Substitutions in a minibinder against a nuclear transport factor 2 family protein

Target, a nuclear transport factor 2 family protein from Alphaproteobacteria: MTLRLEDIEHIKRLKYSYARALDTGDIARAGACFTEDAEIDYRGGSYRFTLKGRVPIEEALRVAFHPGLVGSHTMHMPIIDVHDNDTADGQWTLIDYALNLAEDNKATVGAAHYVDRYVKLDGRWLIARTEYDRIYERVYRETEPGVTAHMLATVLAGR

Starting minibinder, 79 residues: GFAEAAAEAERQADAFVESDRESLLIKFPIYDPDDTAVPRDFAKVAIFFMRKYGGMPGVFIFEASLDGTRAQIFLTRRH

Predicted starting complex, target first:
Amino acid sequence: MTLRLEDIEHIKRLKYSYARALDTGDIARAGACFTEDAEIDYRGGSYRFTLKGRVPIEEALRVAFHPGLVGSHTMHMPIIDVHDNDTADGQWTLIDYALNLAEDNKATVGAAHYVDRYVKLDGRWLIARTEYDRIYERVYRETEPGVTAHMLATVLAGR
Amino acid sequence: GFAEAAAEAERQADAFVESDRESLLIKFPIYDPDDTAVPRDFAKVAIFFMRKYGGMPGVFIFEASLDGTRAQIFLTRRH
Repeated sequence: MTLRLEDIEHIKRLKYSYARALDTGDIARAGACFTEDAEIDYRGGSYRFTLKGRVPIEEALRVAFHPGLVGSHTMHMPIIDVHDNDTADGQWTLIDYALNLAEDNKATVGAAHYVDRYVKLDGRWLIARTEYDRIYERVYRETEPGVTAHMLATVLAGR
Repeated sequence: GFAEAAAEAERQADAFVESDRESLLIKFPIYDPDDTAVPRDFAKVAIFFMRKYGGMPGVFIFEASLDGTRAQIFLTRRH
């Protein structure tokens, strides 16, 4: 097995950039992580959400990451295999929390396994396909949210 | 327009919930595939459906798909 350490590091930064873009509401940055014809296939506990194309993906993310959402996405334990043909595969564990103040304080906490495919185009690694299955998901309502810091509200209100 | 299609889709979904049908497929019109407003409008409807119908008692499974030529929402009972 040949480890391509620089490519692996760039792919890690790609995935981290995606997660950070979501949490800061930077949809242009999130979209820039994808190829033009990228696919998502997100399999939640009670839903399946599929999209093809960077534009639809960006619009869905713009709707989902709004000023009333309090949350954080953290990506863990990657296993990344880089191939000789400018492609790569990645497996990740997501741990996330989301509190939707616009939806009666609905809180979701859980974890998911990502399976990603990457391609290198013009010297840059991009996500060509990303899909996940939830490991577990808990849904409840926060009766006393106690929010004292709120990145999305701050960043999106300042725009 | 799309707003009318979304309202009709919600009426169909509400009726489906009260029925014993196994599944419901709702297709949304795409009159101009180059119209960038369609992905945005569909995303709003899809997220609304996910919030309203996703995880409902009675084991519903919600799916939404957009691939440049199709915009559709699929509801089915989970067994």

The site combined a target strand, Y47 to K52, with a helical surface formed by V55, P56, E59, A60, R62, V63 and A64. In the starting design, strand 2 of the binder paired with the target strand through backbone hydrogen bonds. Binder helix 2 lay against the helical surface and the target's Y47 and F49, while its R40 and R51 formed salt bridges with target E59 and E103, respectively.

All structures and outcomes here were computed, and none was measured in an experiment. Each mutant was compared with the baseline, meaning the best design up to that point.

1. A43K was predicted to bind far more weakly than the starting design. Binder A43, in helix 2, had rested against target A60, and with lysine there the binder could not be placed reliably. A long, charged side chain probably could not be accommodated on this nonpolar patch, and alanine stayed.

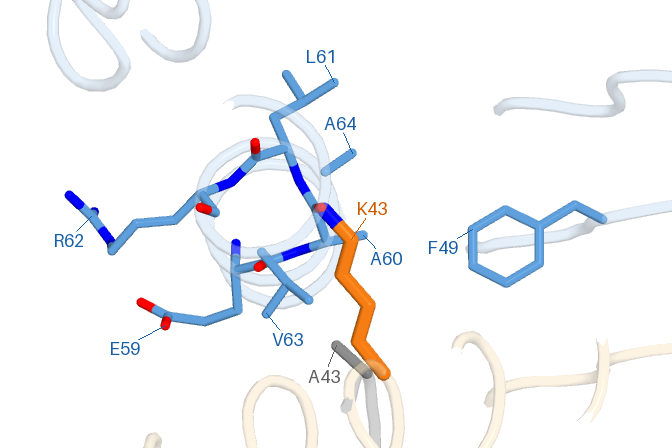
Binder A43K laid onto the earlier design's pose, with the old side chain gray, the new one orange and target residues, including F49, A60 and V63, blue. Each close-up shows one of several predicted models, with close polar atoms joined by dashes; the text follows the consensus of the predictions, so the two can differ.

2. K44A left predicted affinity about the same and was not kept. This helix 2 lysine had leaned on target V63, which alanine only grazed, while binder M50 gained contact with target F49. The long side chain appeared dispensable.

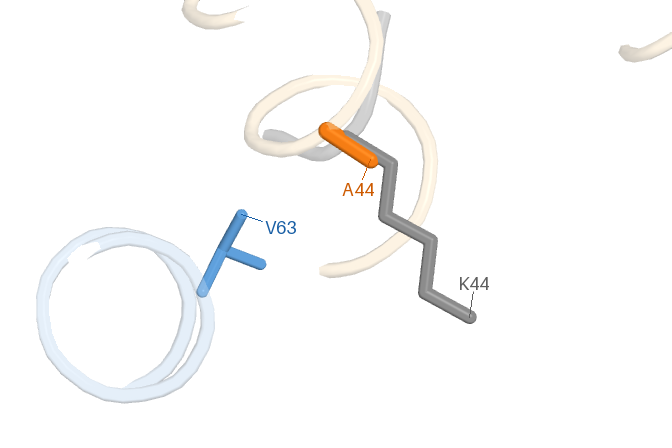
Binder K44A beside target V63.

3. I61H also scored level with the baseline. In strand 2, isoleucine had only brushed target S46, whereas histidine lay against target Y47, and binder M50 again reached target F49. The added contact brought no predicted benefit, so isoleucine remained.

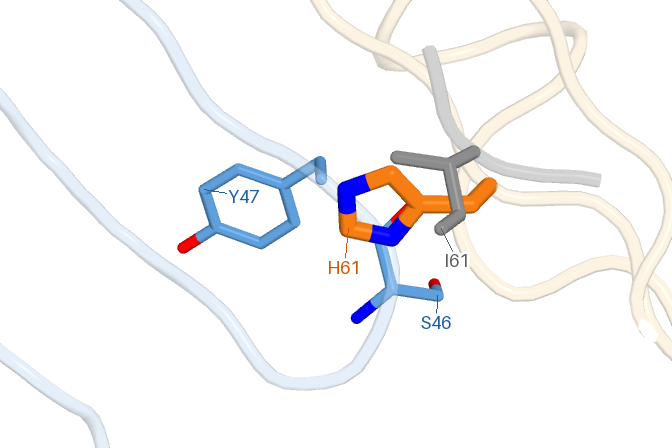
Binder I61H with target S46 and Y47.

4. F62V gave a large predicted gain and became the baseline. The strand 2 phenylalanine had pressed against target Y47 and formed a backbone hydrogen bond with target R48. Valine gave up the ring contact but extended the backbone pairing to target S46, which lost its bond to binder G55. Binder I61 settled against target S46, and binder M50 against target F49. Removing the bulky ring plausibly let the strands pair more fully.

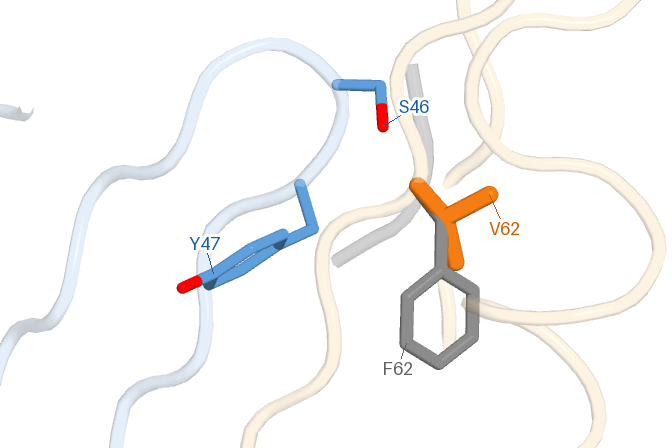
Binder F62V near target S46 and Y47.

5. With I47V, the modelled interaction got weaker, and the substitution was dropped. Isoleucine in helix 2 had spanned target V63 and A64, but valine reached only V63. The shorter side chain seemed to leave part of this hydrophobic surface uncovered.

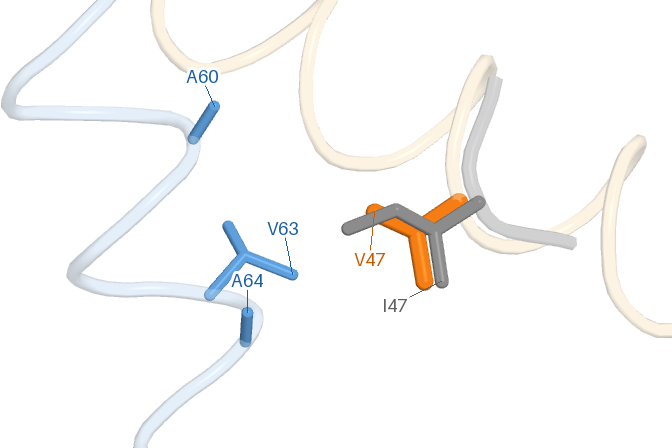
Binder I47V facing target A60, V63 and A64.

6. E63Q was expected to reduce affinity and was set aside. Glutamine lay along target R48 just as the strand 2 glutamate had, and binder G55 regained its hydrogen bond to target S46. Because the side chains are so alike in shape, the likely cost was the loss of negative charge beside the arginine, although no salt bridge had been seen there.

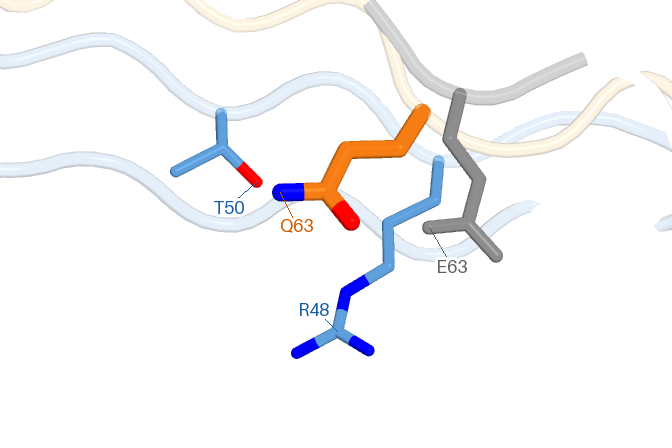
Binder E63Q with target R48 and T50.

7. I47F scored above the baseline and was carried forward. Phenylalanine preserved the contacts with target V63 and A64 and also reached target F49. The order at this position, valine below isoleucine below phenylalanine, suggested that a larger hydrophobic group better filled the space between the target's helix and strand.

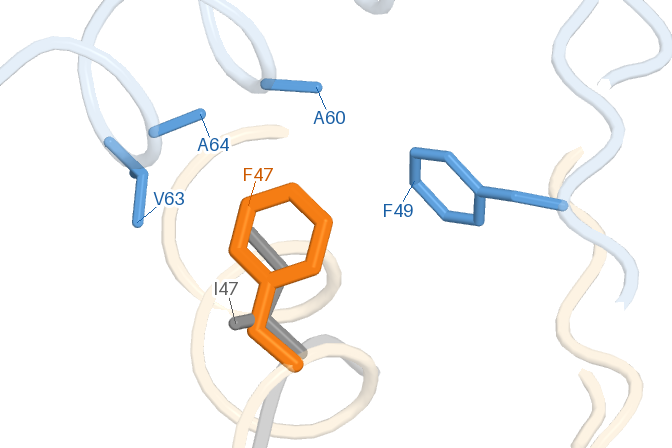
Binder I47F among target F49, A60, V63 and A64.

8. F47V/F60N produced a large predicted loss, and neither substitution was kept. Binder V47 touched target V63 but no longer target F49 or A64. In strand 2, binder F60 had skimmed target S46, and asparagine made similarly faint contact with target G45 and S46. The earlier valine result pointed to position 47, but a contribution from F60N could not be excluded.

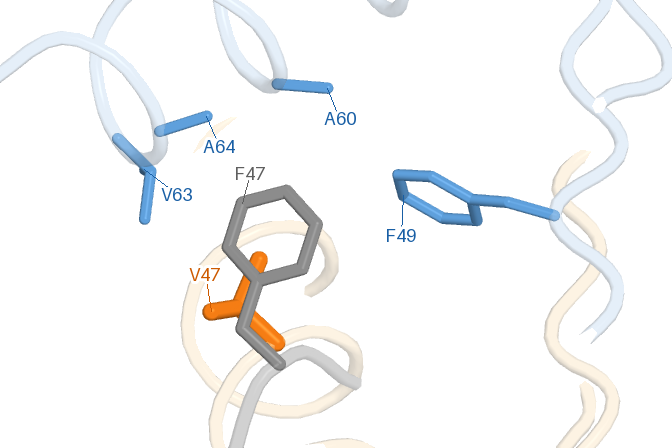
Binder F47V with target F49, A60, V63 and A64.

9. The E63V mutant was predicted to bind more weakly, so glutamate stayed. The new valine traded side-chain contact with target R48 for target F49, and its backbone bonded to target R48 and T50. Binder V62 lost its pairing with target S46 and R48, while binder F60 moved onto target S46 and Y47. This looked like a slip in strand register, on top of the lost negative charge.

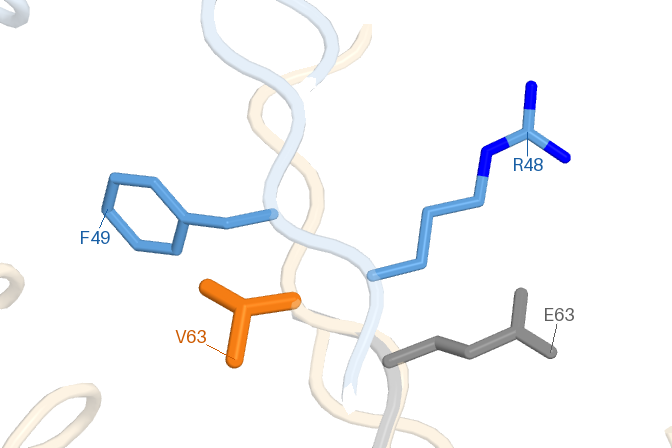
Binder E63V beside target R48 and F49.

10. P39I was expected to enhance affinity and joined the baseline. Like proline, isoleucine sat against target P56 and E59. Elsewhere on helix 2, T36 gained contact with target E59 and R40 with target V63, while binder A43 and S65 lost contact with target V63 and T50, respectively. Proline lacks the backbone NH needed for helical hydrogen bonding, so replacing it may have helped the helix seat itself.

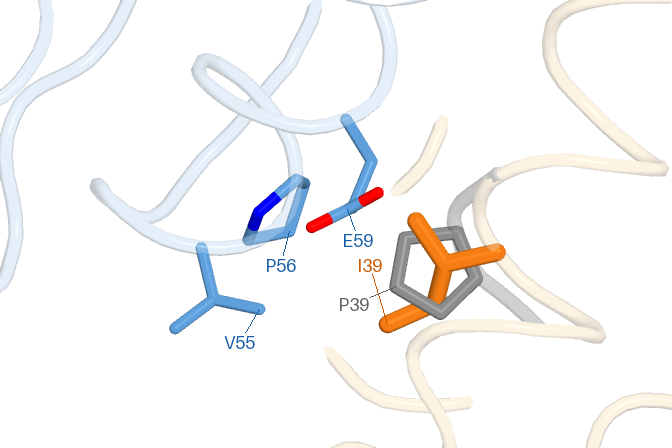
Binder P39I near target V55, P56 and E59.

11. V62F/R78K scored far below the baseline and was discarded. Phenylalanine kept the backbone bond to target R48 but lost the one to target S46. In the binder's terminal loop, R78 had hydrogen-bonded to the backbone of target G45, whereas lysine found no lasting partner. The result agreed with the earlier comparison at position 62, though the effect of R78K was never isolated.

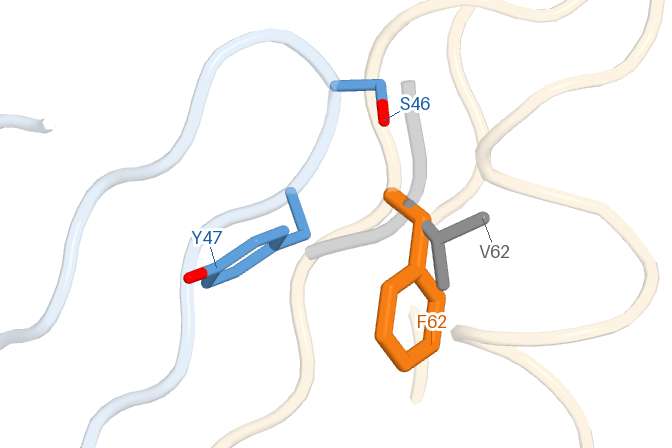
Binder V62F with target S46 and Y47.

12. A43I/F74I made the modelled interaction stronger, and both substitutions entered the baseline. Where alanine had met only target A60, binder I43 nestled among target F49, L51, A60 and V63. Binder I61 and S65 also gained contact with target Y47 and T50, respectively. Position 74, in binder strand 3, had no persistent target contact before or after. Better hydrophobic filling at 43 was the more visible explanation, but F74I could have acted through the binder's fold.

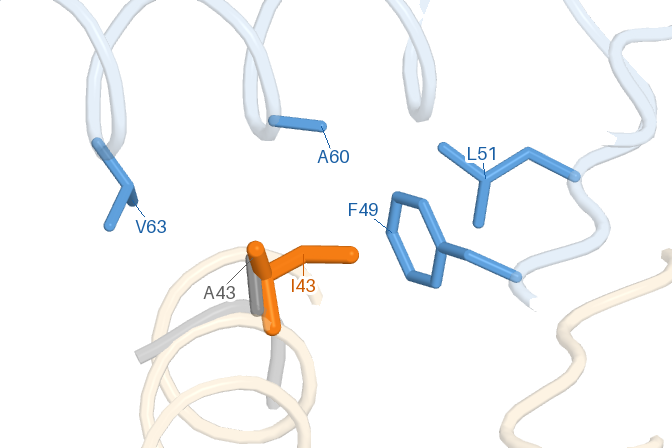
Binder A43I among target F49, L51, A60 and V63.

13. E63D made no appreciable difference to predicted affinity and was not adopted. Aspartate still lay against target R48, although binder A64 lost contact with target F49. Set beside the losses with glutamine and valine, this suggested that charge mattered more than length at binder position 63.

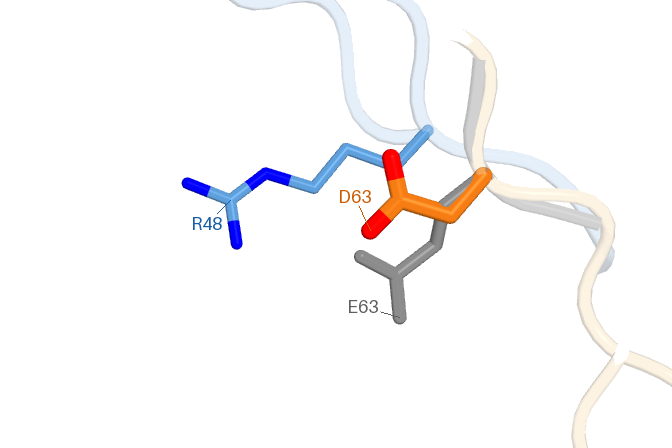
Binder E63D next to target R48.

14. L66P was expected to reduce affinity sharply, and leucine was retained. In strand 2, it had formed backbone hydrogen bonds with target T50 and K52 and fitted against target L51 and P56. Proline kept only a glancing contact with target K52, and its neighbours S65 and D67 came away from the target strand. With no backbone NH and a compact ring, proline probably disrupted both the pairing and the hydrophobic fit.

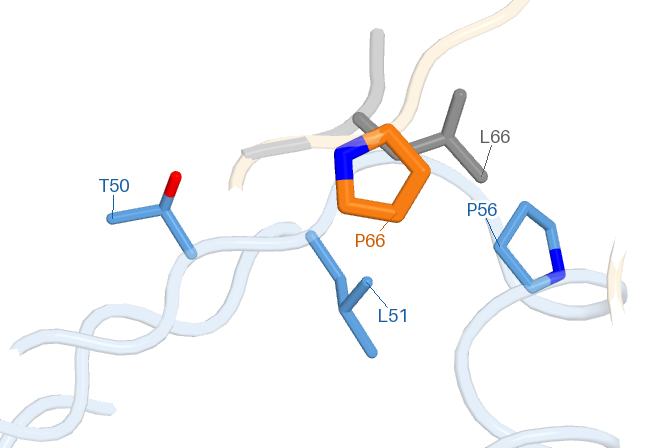
Binder L66P with target T50, L51 and P56.

15. With F60L, the modelled interaction was essentially unchanged, and the baseline stood. Both side chains made only marginal contact with target S46, so an aromatic ring seemed unnecessary at this end of strand 2.

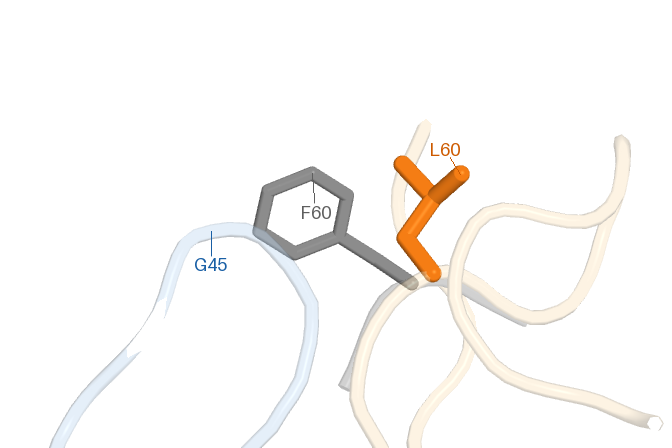
Binder F60L near target G45.

16. R40N scored on a par with the baseline and was not taken up. The helix 2 arginine had formed a salt bridge with target E59 and touched target V63, but it also sat near the positive charge of target R62. Asparagine offered a hydrogen bond to E59 instead. That bond, with relief from repulsion, may have offset what was lost.

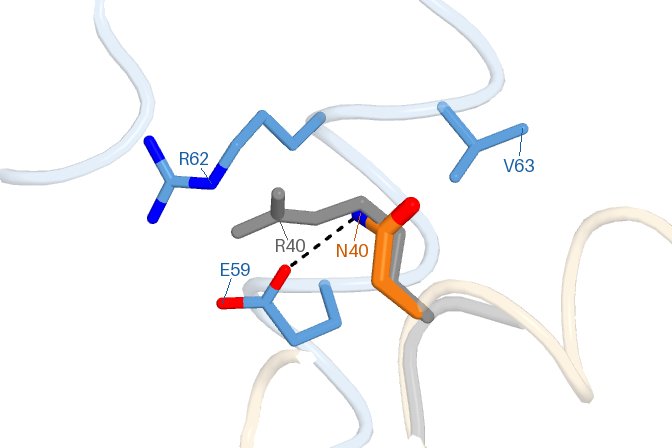
Binder R40N with target E59, R62 and V63.

17. G55S was predicted to be neutral, and glycine stayed. This binder loop residue had lightly touched target S46, while serine made no consistent contact. Binder G54 gained a backbone hydrogen bond to S46, and binder I61 lost contact with target Y47. The edge of the interface appeared able to rearrange at little cost.

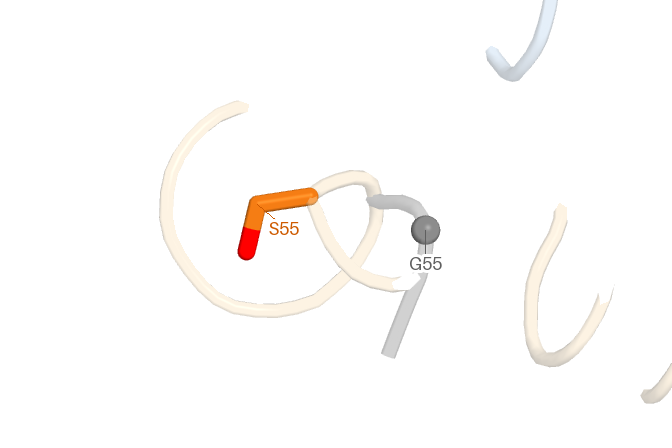
Binder G55S, with the old binder laid onto the new pose and no target residue near enough to draw.

18. V62Q brought neither a clear predicted gain nor a loss, so valine remained. Glutamine gave up the backbone bonds to target S46 and R48, and binder E63 and A64 lost side-chain contact with target R48 and F49, respectively. New backbone bonds from binder I61 and G54 to target S46 may have compensated, but the contacts did not fully explain the tie. It suggested that avoiding phenylalanine here mattered more than having valine.

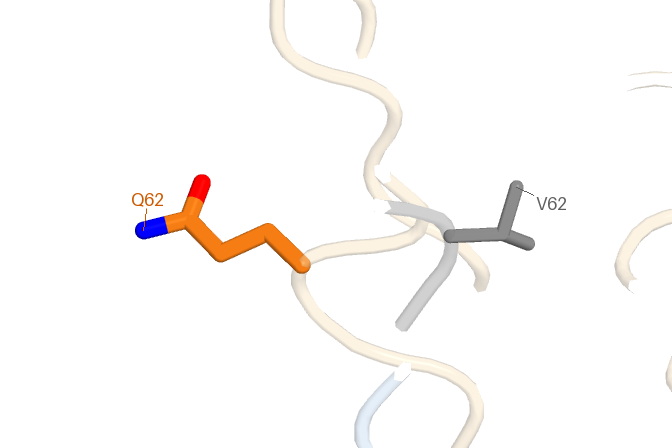
Binder V62Q, with the old binder laid onto the new pose and no target residue within drawing range.

The best design carried P39I/A43I/I47F/F62V/F74I. It was predicted to bind far more tightly than the start, and its interface was modelled with confidence.

Final sequence: GFAEAAAEAERQADAFVESDRESLLIKFPIYDPDDTAVIRDFIKVAFFFMRKYGGMPGVFIVEASLDGTRAQIILTRRH

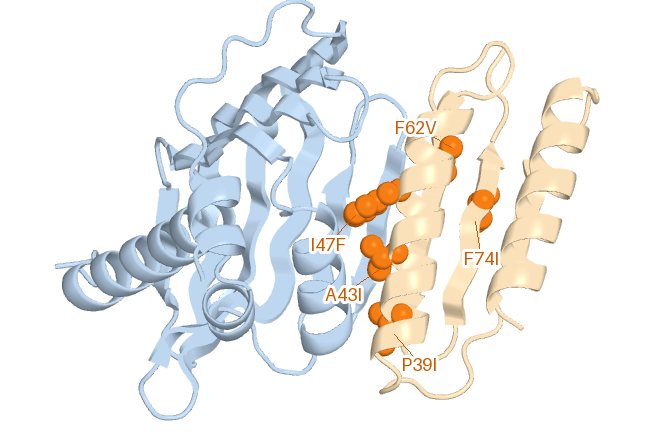
The whole final complex, with the target pale blue, the binder pale orange and side chains that differ from the start as orange spheres.

Overall, the predictions favored a binder that paired a strand with target S46 to K52 and covered the neighbouring nonpolar surface with a helix. On that helix, they favored phenylalanine at 47, reaching target F49, V63 and A64, and isoleucine over proline at 39. Isoleucine at 43 filled the patch around target L51 and A60, though it was tested only together with F74I. On the binder strand, they favored valine or glutamine at 62, an acidic residue at 63 beside target R48, and leucine at 66 with its backbone free to pair. Binder M50, R51 and A64 also contributed contacts but were never varied, while positions 40, 44, 55, 60 and 61 each tolerated the single substitution tried alone. The predictions argued against lysine at binder position 43, a small side chain at 47, phenylalanine at 62, an uncharged residue at 63 and proline at 66.